# Editing a nanobody against a Peptostreptococcus endonuclease

This site on a Peptostreptococcus endonuclease poses a problem of mixed chemistry. Hydrophobic side chains from a helix, nearby strands and loops lie among charged and polar groups, so a binder has to cover the greasy surface without leaving those groups short of water or hydrogen-bond partners.

Target sequence: MYFTYLLRCKDDSLYCGYTNDIVHRMELHKAGKGAKYVRAKGFHKLEFYIVSNTKSDAMKFEVYIKKLSKLEKEKLVRGECNSLDRLGIYYQLVLSTRI

Starting nanobody (VHH): QWQLVESGGGLVQAGGSLRLSCTASGFTDNNYLMGWYRQTAGNEREWVAFIIPGIYTYYADSVKGRFTISRDNAKNTVYLQMNSLKPEDTAVYYCAALGPGYPGLSWGQGTPVTVSS

Predicted starting complex, target first:
């Protein structure tokens, strides 16, 4: 299984990544040992993540989400995932702030 | 804010079984990923199992078919049933929780498991 996620930085920006171990990846980000963008902006919290079956699928979701505007990323954070459904790739929504 | 307390570790002979428990406090609902990790001396923590809201479970290849993760929401407790134990399963087992909000990620103190041959 693979995870594609959005995390909130301290400047209110959203960073998108993927991983096979969401807990370990969040630990790295919180410790300042993750991506340069997150290290520079400061980790605040995990807002959204989905689970997919393959690395290829998680990478496709990451590529798609990275191209979204801030406004469209905020829709994912609220649990409004219609845009992801249109990719025709199986996934499960695990976390959003709308819950 | 979240606190996780593991229990159920101990010494067991190879082929035996143990059930680990992780009781969580400070949680307001069950919309969190819960998981088990294990660690041997000199190594990084190794992922063992996840349980995700909506009853979905995932396992490391090394434990598939032998270990079962489950959750009792009424008790705020996650279990790891470990069957057909092997000496390679000897480690300190840690419970983890990941959800929204601050800090979002919490670890338990760990419970040692020793599997003798």
């Amino acid at each position: 299984m693979y995870f594609t996620y959005l995390l909130r930085c301290k400047d209110d920006s959203l960073y998108c990544g993927y991983t096979n171990d969401i807990v370990h990846r969040m630990e790295l980000h919180k410790a300042g040992k993750g991506a340069k963008y997150v290290r520079a902006k400061g980790f605040h919290k995990l807002e959204f993540y989905i689970v997919s079956n393959t690395k290829s699928d998680a990478m496709k979701f990451e590529v798609y989400i990275k191209k979204l505007s801030k406004l469209e990323k905020e829709k994912l954070v609220r649990g409004e995932c219609n845009s992801l459904d249109r990719l025709g790739i199986y996934y499960q929504l695990v976390l959003s702030t709308r819950i | 804010q979240w606190q996780l307390v593991e229990s159920g570790g101990g010494l067991v002979q190879a082929g035996g079984s143990l059930r680990l428990s992780c009781t969580a406090s400070g949680f307001t609902d069950n919309n969190y990923l819960m998981g088990w990790y294990r660690q041997t001396a000199g190594n990084e923590r190794e992922w063992v199992a996840f349980i995700i809201p909506g009853i979905y479970t995932y396992y490391a290849d090394s434990v598939k078919g032998r270990f079962t993760i489950s959750r009792d929401n009424a008790k705020n407790t996650v279990y790891l049933q470990m069957n057909s134990l092997k000496p390679e399963d000897t480690a300190v087992y840690y419970c983890a929780a990941l959800g929204p909000g601050y800090p979002g990620l919490s670890w338990g103190q760990g419970t040692p498991v020793t599997v003798s041959s």

All structures and binding outcomes here are predictions from computer-modelled interfaces, not measurements. Numbering runs sequentially along each chain rather than by an antibody scheme.

Initially, the binder's framework residues Tyr37 and Trp107 flank target Val23 and hydrogen-bond to target Asp21 and Glu27, respectively. CDR3 lies against the helix, while CDR1 and CDR2 reach the strands and loops. Each trial edits the incumbent, the best design so far, and edits carry forward only when a variant replaces it.

## Trial 1: L33I + Y56R

Leu33 in CDR1 touches target Phe3 and Tyr49, and Tyr56 in CDR2 rests on target Gln92. The variant's predicted engagement with the target fades sharply. No reliable binding geometry emerges, so contacts cannot separate the effect of the shifted branch from that of the new charge.

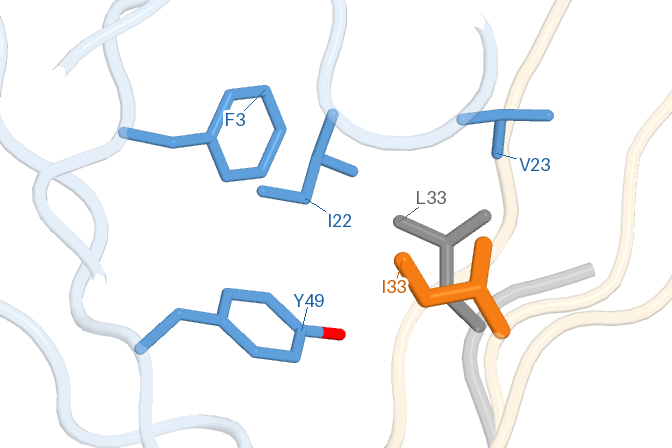
L33I near target Phe3, Ile22, Val23 and Tyr49, with the old side chain gray, the new one orange and target residues blue. These views use one predicted model apiece and draw its polar contacts as dashes; the discussion ignores those that don't recur across predictions.

## Trial 2: F50Y + I52Y

In CDR2, Phe50 contacts target Met1, Phe3 and Val23, while Ile52 meets target Val94. In silico, affinity declines steeply relative to the incumbent. The variant's placement is uncertain. Burying hydroxyls against nonpolar side chains may be costly, or the extra bulk may not fit.

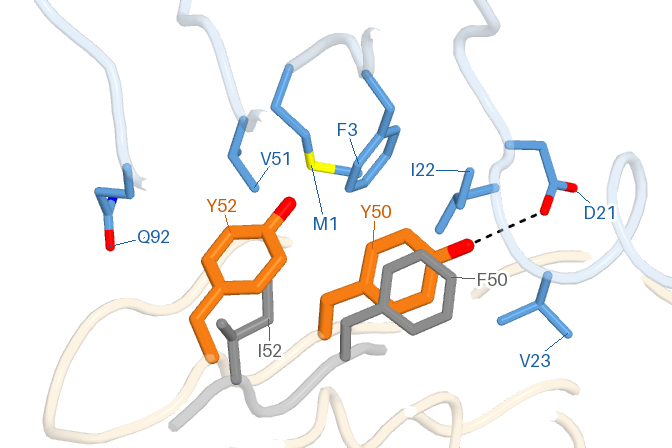
F50Y + I52Y with target residues including Met1, Phe3, Val23 and Val51.

## Trial 3: Y56Q + L98F

Binder Tyr56 lies against target Gln92, and Leu98 in CDR3 nestles among target Ile22, Val23, Met26 and Leu46. Carrying these edits, the binder is predicted to bind far worse than the incumbent. No dependable pose results. A rigid ring could crowd the leucine's niche, although losing the aromatic face at 56 could also matter.

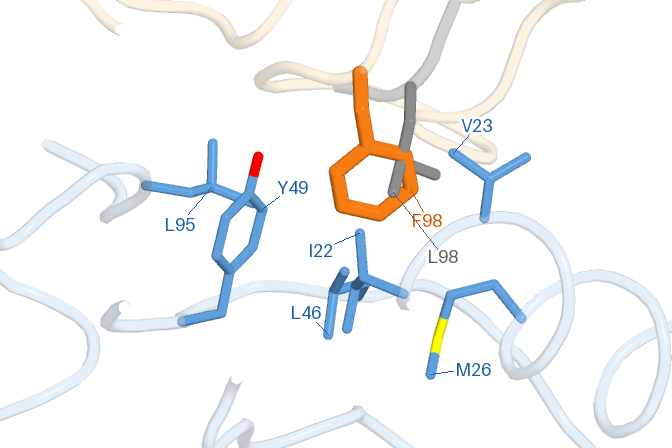
L98F with target residues including Ile22, Val23, Met26 and Leu46.

## Trial 4: Y58F + A96G

Tyr58 in CDR2 contacts target Met1, and Ala96 in CDR3 grazes target Val23. The computed result is a large regression from the incumbent. Only a hydroxyl and a methyl are removed, yet the complex is no longer well defined. A lost polar group or a looser CDR3 base might be responsible.

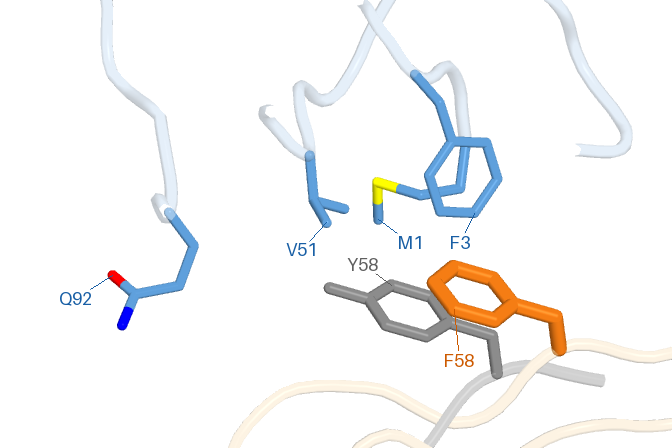
Y58F near target Met1, Phe3, Val51 and Gln92.

## Trial 5: N31Q + L105R

Asn31 in CDR1 has no persistent target contact, while Leu105 in CDR3 leans on target Glu27. This variant is predicted to be a weaker binder than the incumbent. Arginine could in principle pair with that glutamate, but there is no trustworthy pose to support a salt bridge or explain the decline.

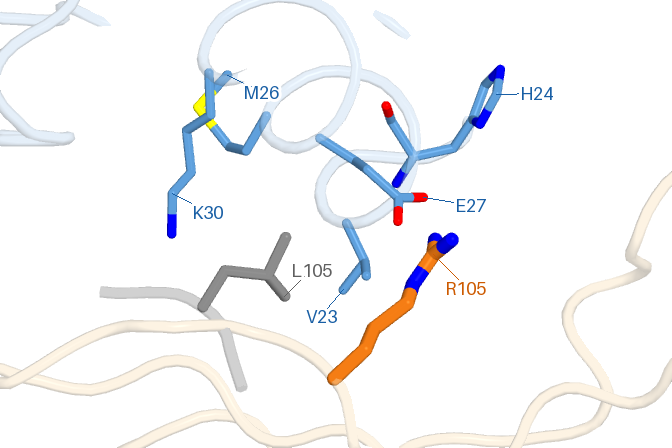
L105R overlaid on the incumbent's pose, near target Met26, Glu27 and Lys30.

## Trial 6: G101Y + G104K

In CDR3, Gly101 brushes target Lys45, and Gly104 has no consistent partner. Modelled engagement falls off greatly, and the variant finds no settled position. Glycine permits backbone angles that other residues disfavor, so either replacement may distort the loop.

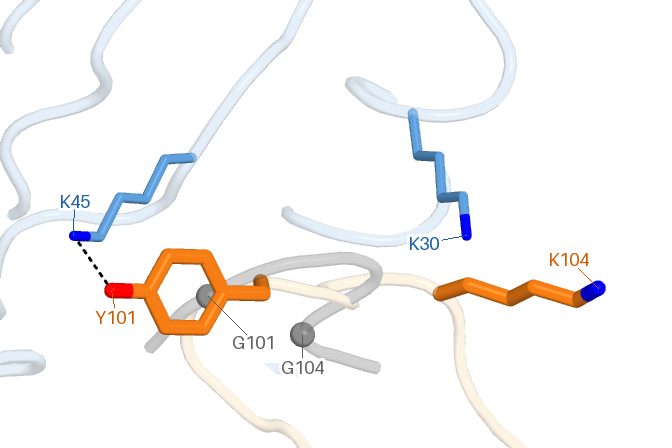
G101Y + G104K with target Lys30 and Lys45.

## Trial 7: L33I + Y58G

Binder Leu33 sits against target Phe3 and Tyr49, and binder Tyr58 against target Met1. In silico, affinity declines relative to the incumbent.

Ile33 touches target Phe3 and Ile22, while Gly58 makes no lasting contact. Binder Tyr56 moves from target Gln92 to Met1, binder Ile55 takes up Gln92, and binder Phe50 reaches target Asp21. CDR2 seems to compensate incompletely for the missing ring, though neither edit is isolated.

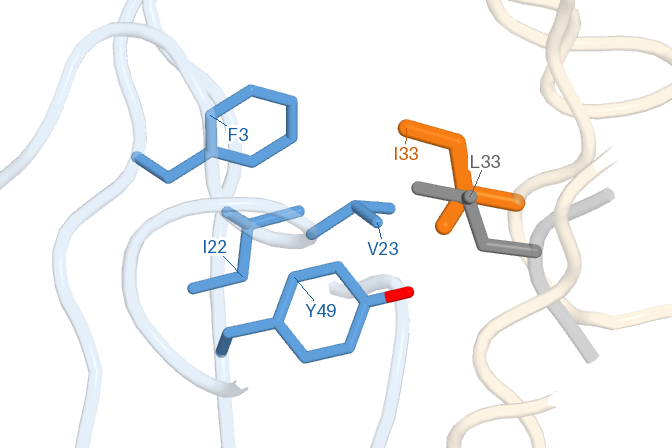
L33I beside target Phe3, Ile22, Val23 and Tyr49.

## Trial 8: N30S + Y56I

Asn30 in CDR1 makes no regular contact, and binder Tyr56 touches target Gln92. With these edits, the binder is expected to bind about as well as the incumbent, which stays in place. Ser30 remains unengaged and Ile56 keeps the Gln92 contact, suggesting that a nonpolar side chain can serve here without being aromatic.

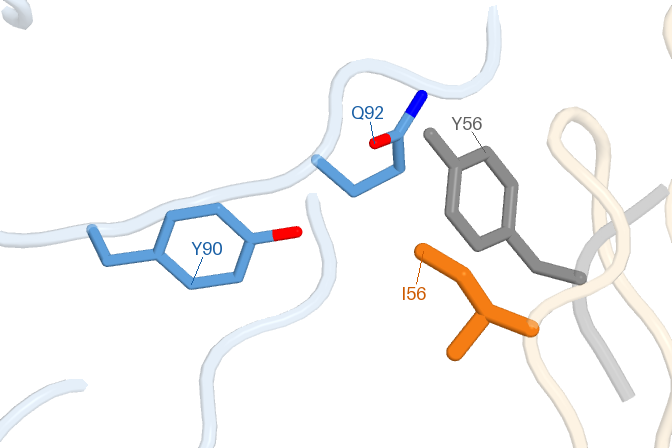
Y56I with target Tyr90 and Gln92.

## Trial 9: L33V + Y58K

Valine shortens binder Leu33, which reaches target Phe3 and Tyr49, and lysine replaces binder Tyr58 beside target Met1. The prediction is a major step back from the incumbent. The bound arrangement is unresolved, but reduced hydrophobic coverage and a charge beside methionine are both plausible costs.

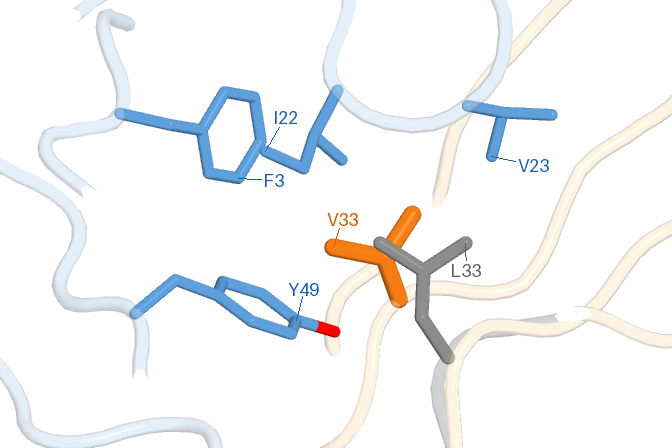
L33V near target Phe3, Ile22, Val23 and Tyr49.

## Trial 10: P100V + Y102E

In CDR3, Pro100 rests on target Leu95, and Tyr102 has no stable contact. This variant is predicted to be a stronger binder and becomes the incumbent, carrying both edits forward.

Val100 meets target Leu46, Glu47, Tyr49 and Ser96, while Glu102 finds no steady partner. Binder Leu33 releases target Tyr49, and binder Ile52 releases target Val94. Removing proline's ring may let the loop settle against the target strand, although a contribution from Glu102 cannot be excluded.

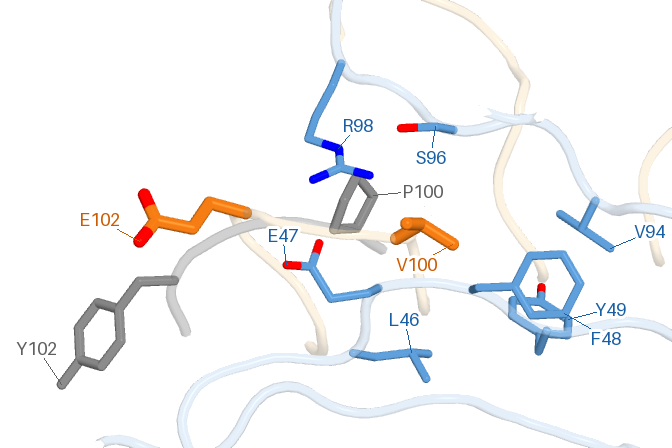
P100V + Y102E with target residues including Leu46, Glu47, Tyr49 and Ser96.

## Trial 11: L33I + I55G

Binder Leu33 now contacts target Phe3, while Ile55 in CDR2 has no sustained contact. Predicted engagement intensifies, and both edits enter the new incumbent.

Ile33 lies against target Ile22 and Tyr49, and Gly55 stays unengaged. Hydrogen bonds appear from binder Tyr58 to target Gln92 and from the binder's Gly101 backbone to target Lys45. Binder Phe50 gains target Ile22, while binder Ile52 loses target Phe3 and binder Val100 loses target Glu47 and Ser96. Since L33I also features in trials 1 and 7, any benefit from it probably depends on Gly55 or the altered CDR3, or was masked by its earlier partners.

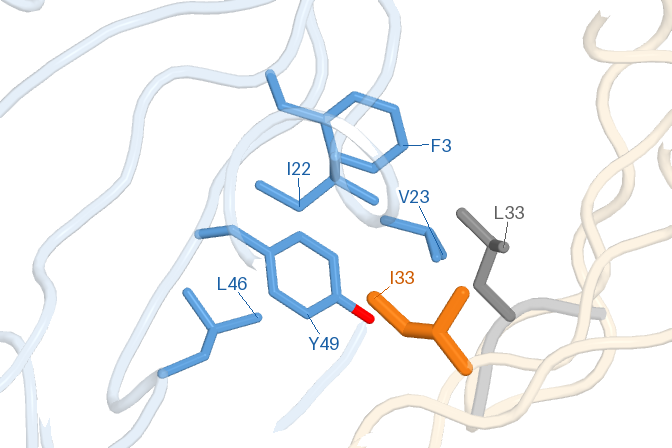
L33I among target Phe3, Ile22, Val23, Leu46 and Tyr49.

## Trial 12: Y56R + Y58F

Binder Tyr56 rests on target Gln92, while binder Tyr58 hydrogen-bonds to that glutamine and covers target Met1 and Val51. In silico, affinity drops far below the incumbent's.

Arg56 both touches and hydrogen-bonds to Gln92. Phe58 keeps the nonpolar contacts but lacks the hydroxyl for a hydrogen bond. A flexible, strongly hydrated arginine may be a poor substitute for that well-placed hydroxyl, though either edit could carry the cost.

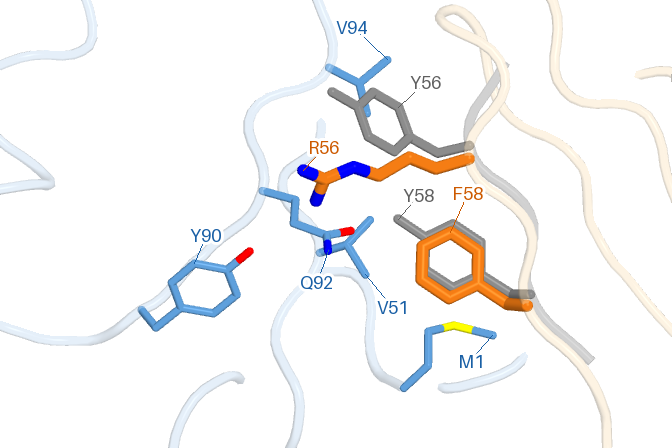
Y56R + Y58F with target residues including Met1, Val51 and Gln92.

## Trial 13: D29S + F50N

Asp29 in CDR1 has no regular partner, whereas binder Phe50 spans target Phe3, Asp21, Ile22 and Val23. Carrying these edits, the binder is modelled to bind much worse than the incumbent.

Ser29 stays unengaged, and Asn50 only skims target Asp21 and Val23. The nanobody shifts, making some new contacts but separating its Tyr56 from target Gln92 and its Tyr58 from target Val51. Loss of the central hydrophobic ring is the likelier cause, though it is not tested alone.

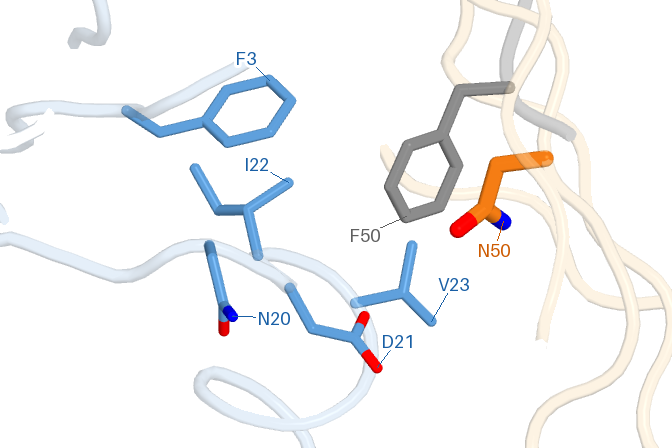
F50N near target Phe3, Asn20, Asp21, Ile22 and Val23.

## Trial 14: I33K + P53W

Binder Ile33 contacts target Ile22 and Tyr49, and Pro53 in CDR2 lightly touches target Tyr49 and Val94. The computed outcome is a severe regression from the incumbent. No convincing complex forms in the model. Lysine may bury a charge, and tryptophan may crowd or reshape CDR2.

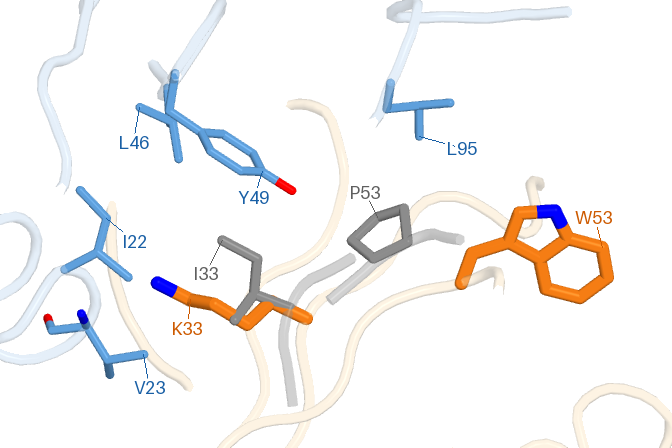
I33K + P53W overlaid on the incumbent's pose, near target Ile22, Tyr49 and Leu95.

## Trial 15: L98W + G101R

Binder Leu98 fits among target Ile22, Val23, Met26 and Leu46, while the binder's Gly101 backbone hydrogen-bonds to target Lys45 and the main chain of Leu46. This variant is predicted to be a much weaker binder than the incumbent, and its pose is unreliable. As with phenylalanine, a ring at 98 may be too large, and arginine could disturb the backbone pairing.

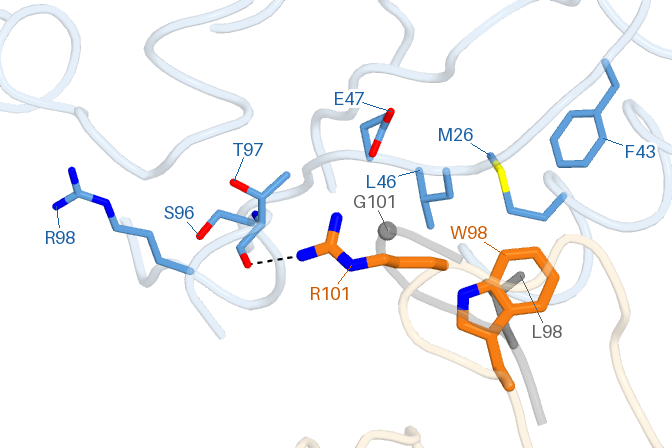
L98W + G101R with target residues including Met26, Phe43, Leu46 and Glu47.

## Trial 16: I52L + E102D

In the incumbent, Ile52 contacts target Tyr49 and Val94, and Glu102 just reaches target Lys45 and Leu46. Predicted engagement fades.

Leu52 keeps only Val94, and Asp102 grazes Lys45. Binder Val100 regains target Glu47, but binder Gly101 loses its bond to target Lys45, binder Pro103 leaves target His44, and binder Phe50 leaves target Ile22. Even conservative changes in shape appear able to unsettle neighboring contacts.

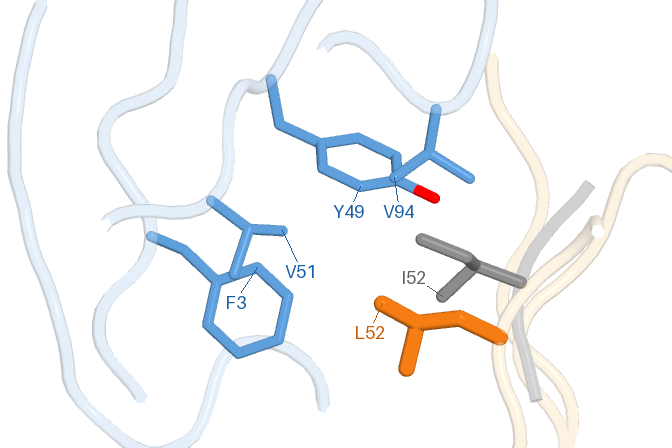
I52L beside target Phe3, Tyr49, Val51 and Val94.

## Trial 17: P53Y + Y58A

Binder Pro53 skims target Tyr49 and Val94, while binder Tyr58 covers target Met1 and Val51 and bonds to target Gln92. In silico, affinity declines relative to the incumbent.

Tyr53 only brushes Val94, and Ala58 retains just Met1. Binder Phe50 loses target Ile22. Binder Tyr56 picks up target Met1 and Val51, perhaps partly filling the vacancy, much as in trial 7.

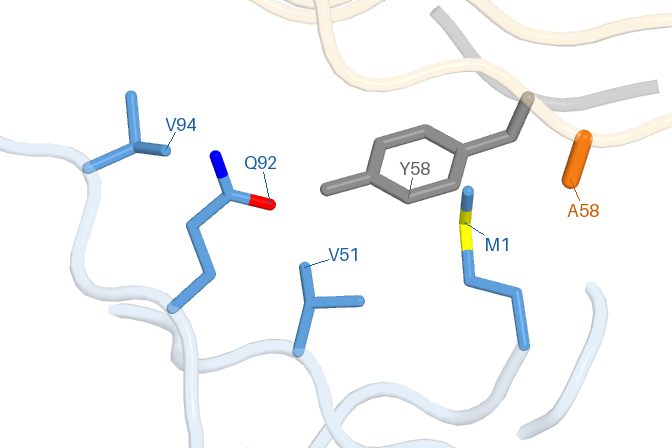
Y58A near target Met1, Val51, Gln92 and Val94.

## Trial 18: I33Y + E102L

Binder Ile33 touches target Ile22 and Tyr49, and binder Glu102 sits at the edge of target Lys45 and Leu46. With these edits, the binder is expected to bind far worse than the incumbent.

Tyr33 meets target Ile22 and Val23, the very residues that binder Phe50 loses, and Leu102 grazes target Lys45. Binder Tyr37 also loses its packing against target Asp21. The new ring may displace Phe50 from the helix, at a cost that fresh contacts around target Val94 and Leu95 do not repay.

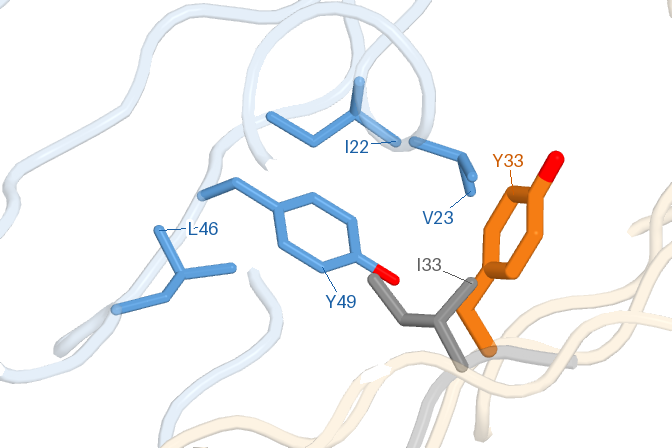
I33Y among target Ile22, Val23, Leu46 and Tyr49.

## Trial 19: P103N + L105D

In CDR3, Pro103 lies against target His44 and Lys45, and Leu105 against target Met26 and Glu27. The modelled result is a large setback from the incumbent, with no well-determined pose. Aspartate may repel Glu27 while giving up nonpolar contact, and removing proline may loosen the loop.

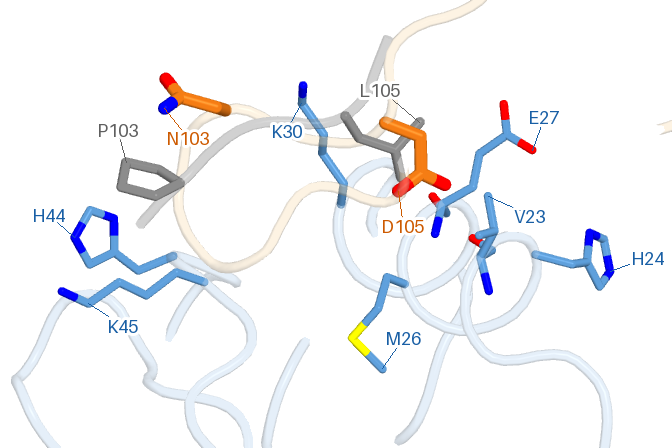
P103N + L105D overlaid on the incumbent's pose, near target Met26, Glu27, His44 and Lys45.

## The final design: L33I + I55G + P100V + Y102E

The best design is the incumbent from trial 11. It is predicted to bind far better than the start, with a confidently modelled interface.

Final sequence: QWQLVESGGGLVQAGGSLRLSCTASGFTDNNYIMGWYRQTAGNEREWVAFIIPGGYTYYADSVKGRFTISRDNAKNTVYLQMNSLKPEDTAVYYCAALGVGEPGLSWGQGTPVTVSS

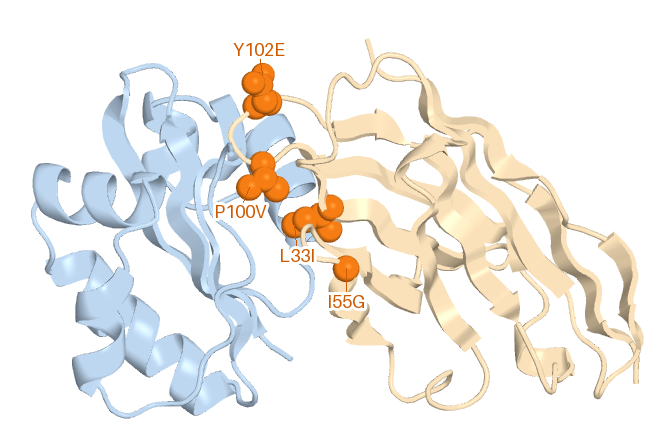
The final complex, with the target pale blue, the binder pale orange and side chains that differ from the start as orange spheres.

## What this target wants

The predictions favor a closely fitted hydrophobic center over target Ile22, Val23 and their neighbors: a plain aromatic ring at binder position 50, leucine at 98 and a branched aliphatic residue at 33. Binder Val100 and Ile52 extend this cover to target Tyr49, and binder Leu105 to target Met26.

Around that center, they favor neutral hydrogen-bonding groups. Binder Tyr58 offers a ring to target Met1 and Val51 and a hydroxyl to target Gln92, and every variant replacing it fares worse. Binder Gly101 pairs with the target strand at Lys45 and Leu46, with binder Pro103 alongside, while binder Asn31 bonds to the backbone of target Thr97. Framework Tyr37 and Trp107, never edited, supply partners for target Asp21 and Glu27. Binder position 56 appears to accept tyrosine or isoleucine.

Because all edits come in pairs, these preferences remain inferences. The predictions argue against aromatic bulk at binder positions 33 and 98, added polarity at 50, and charge at 33, 56, 58, 101 or 105.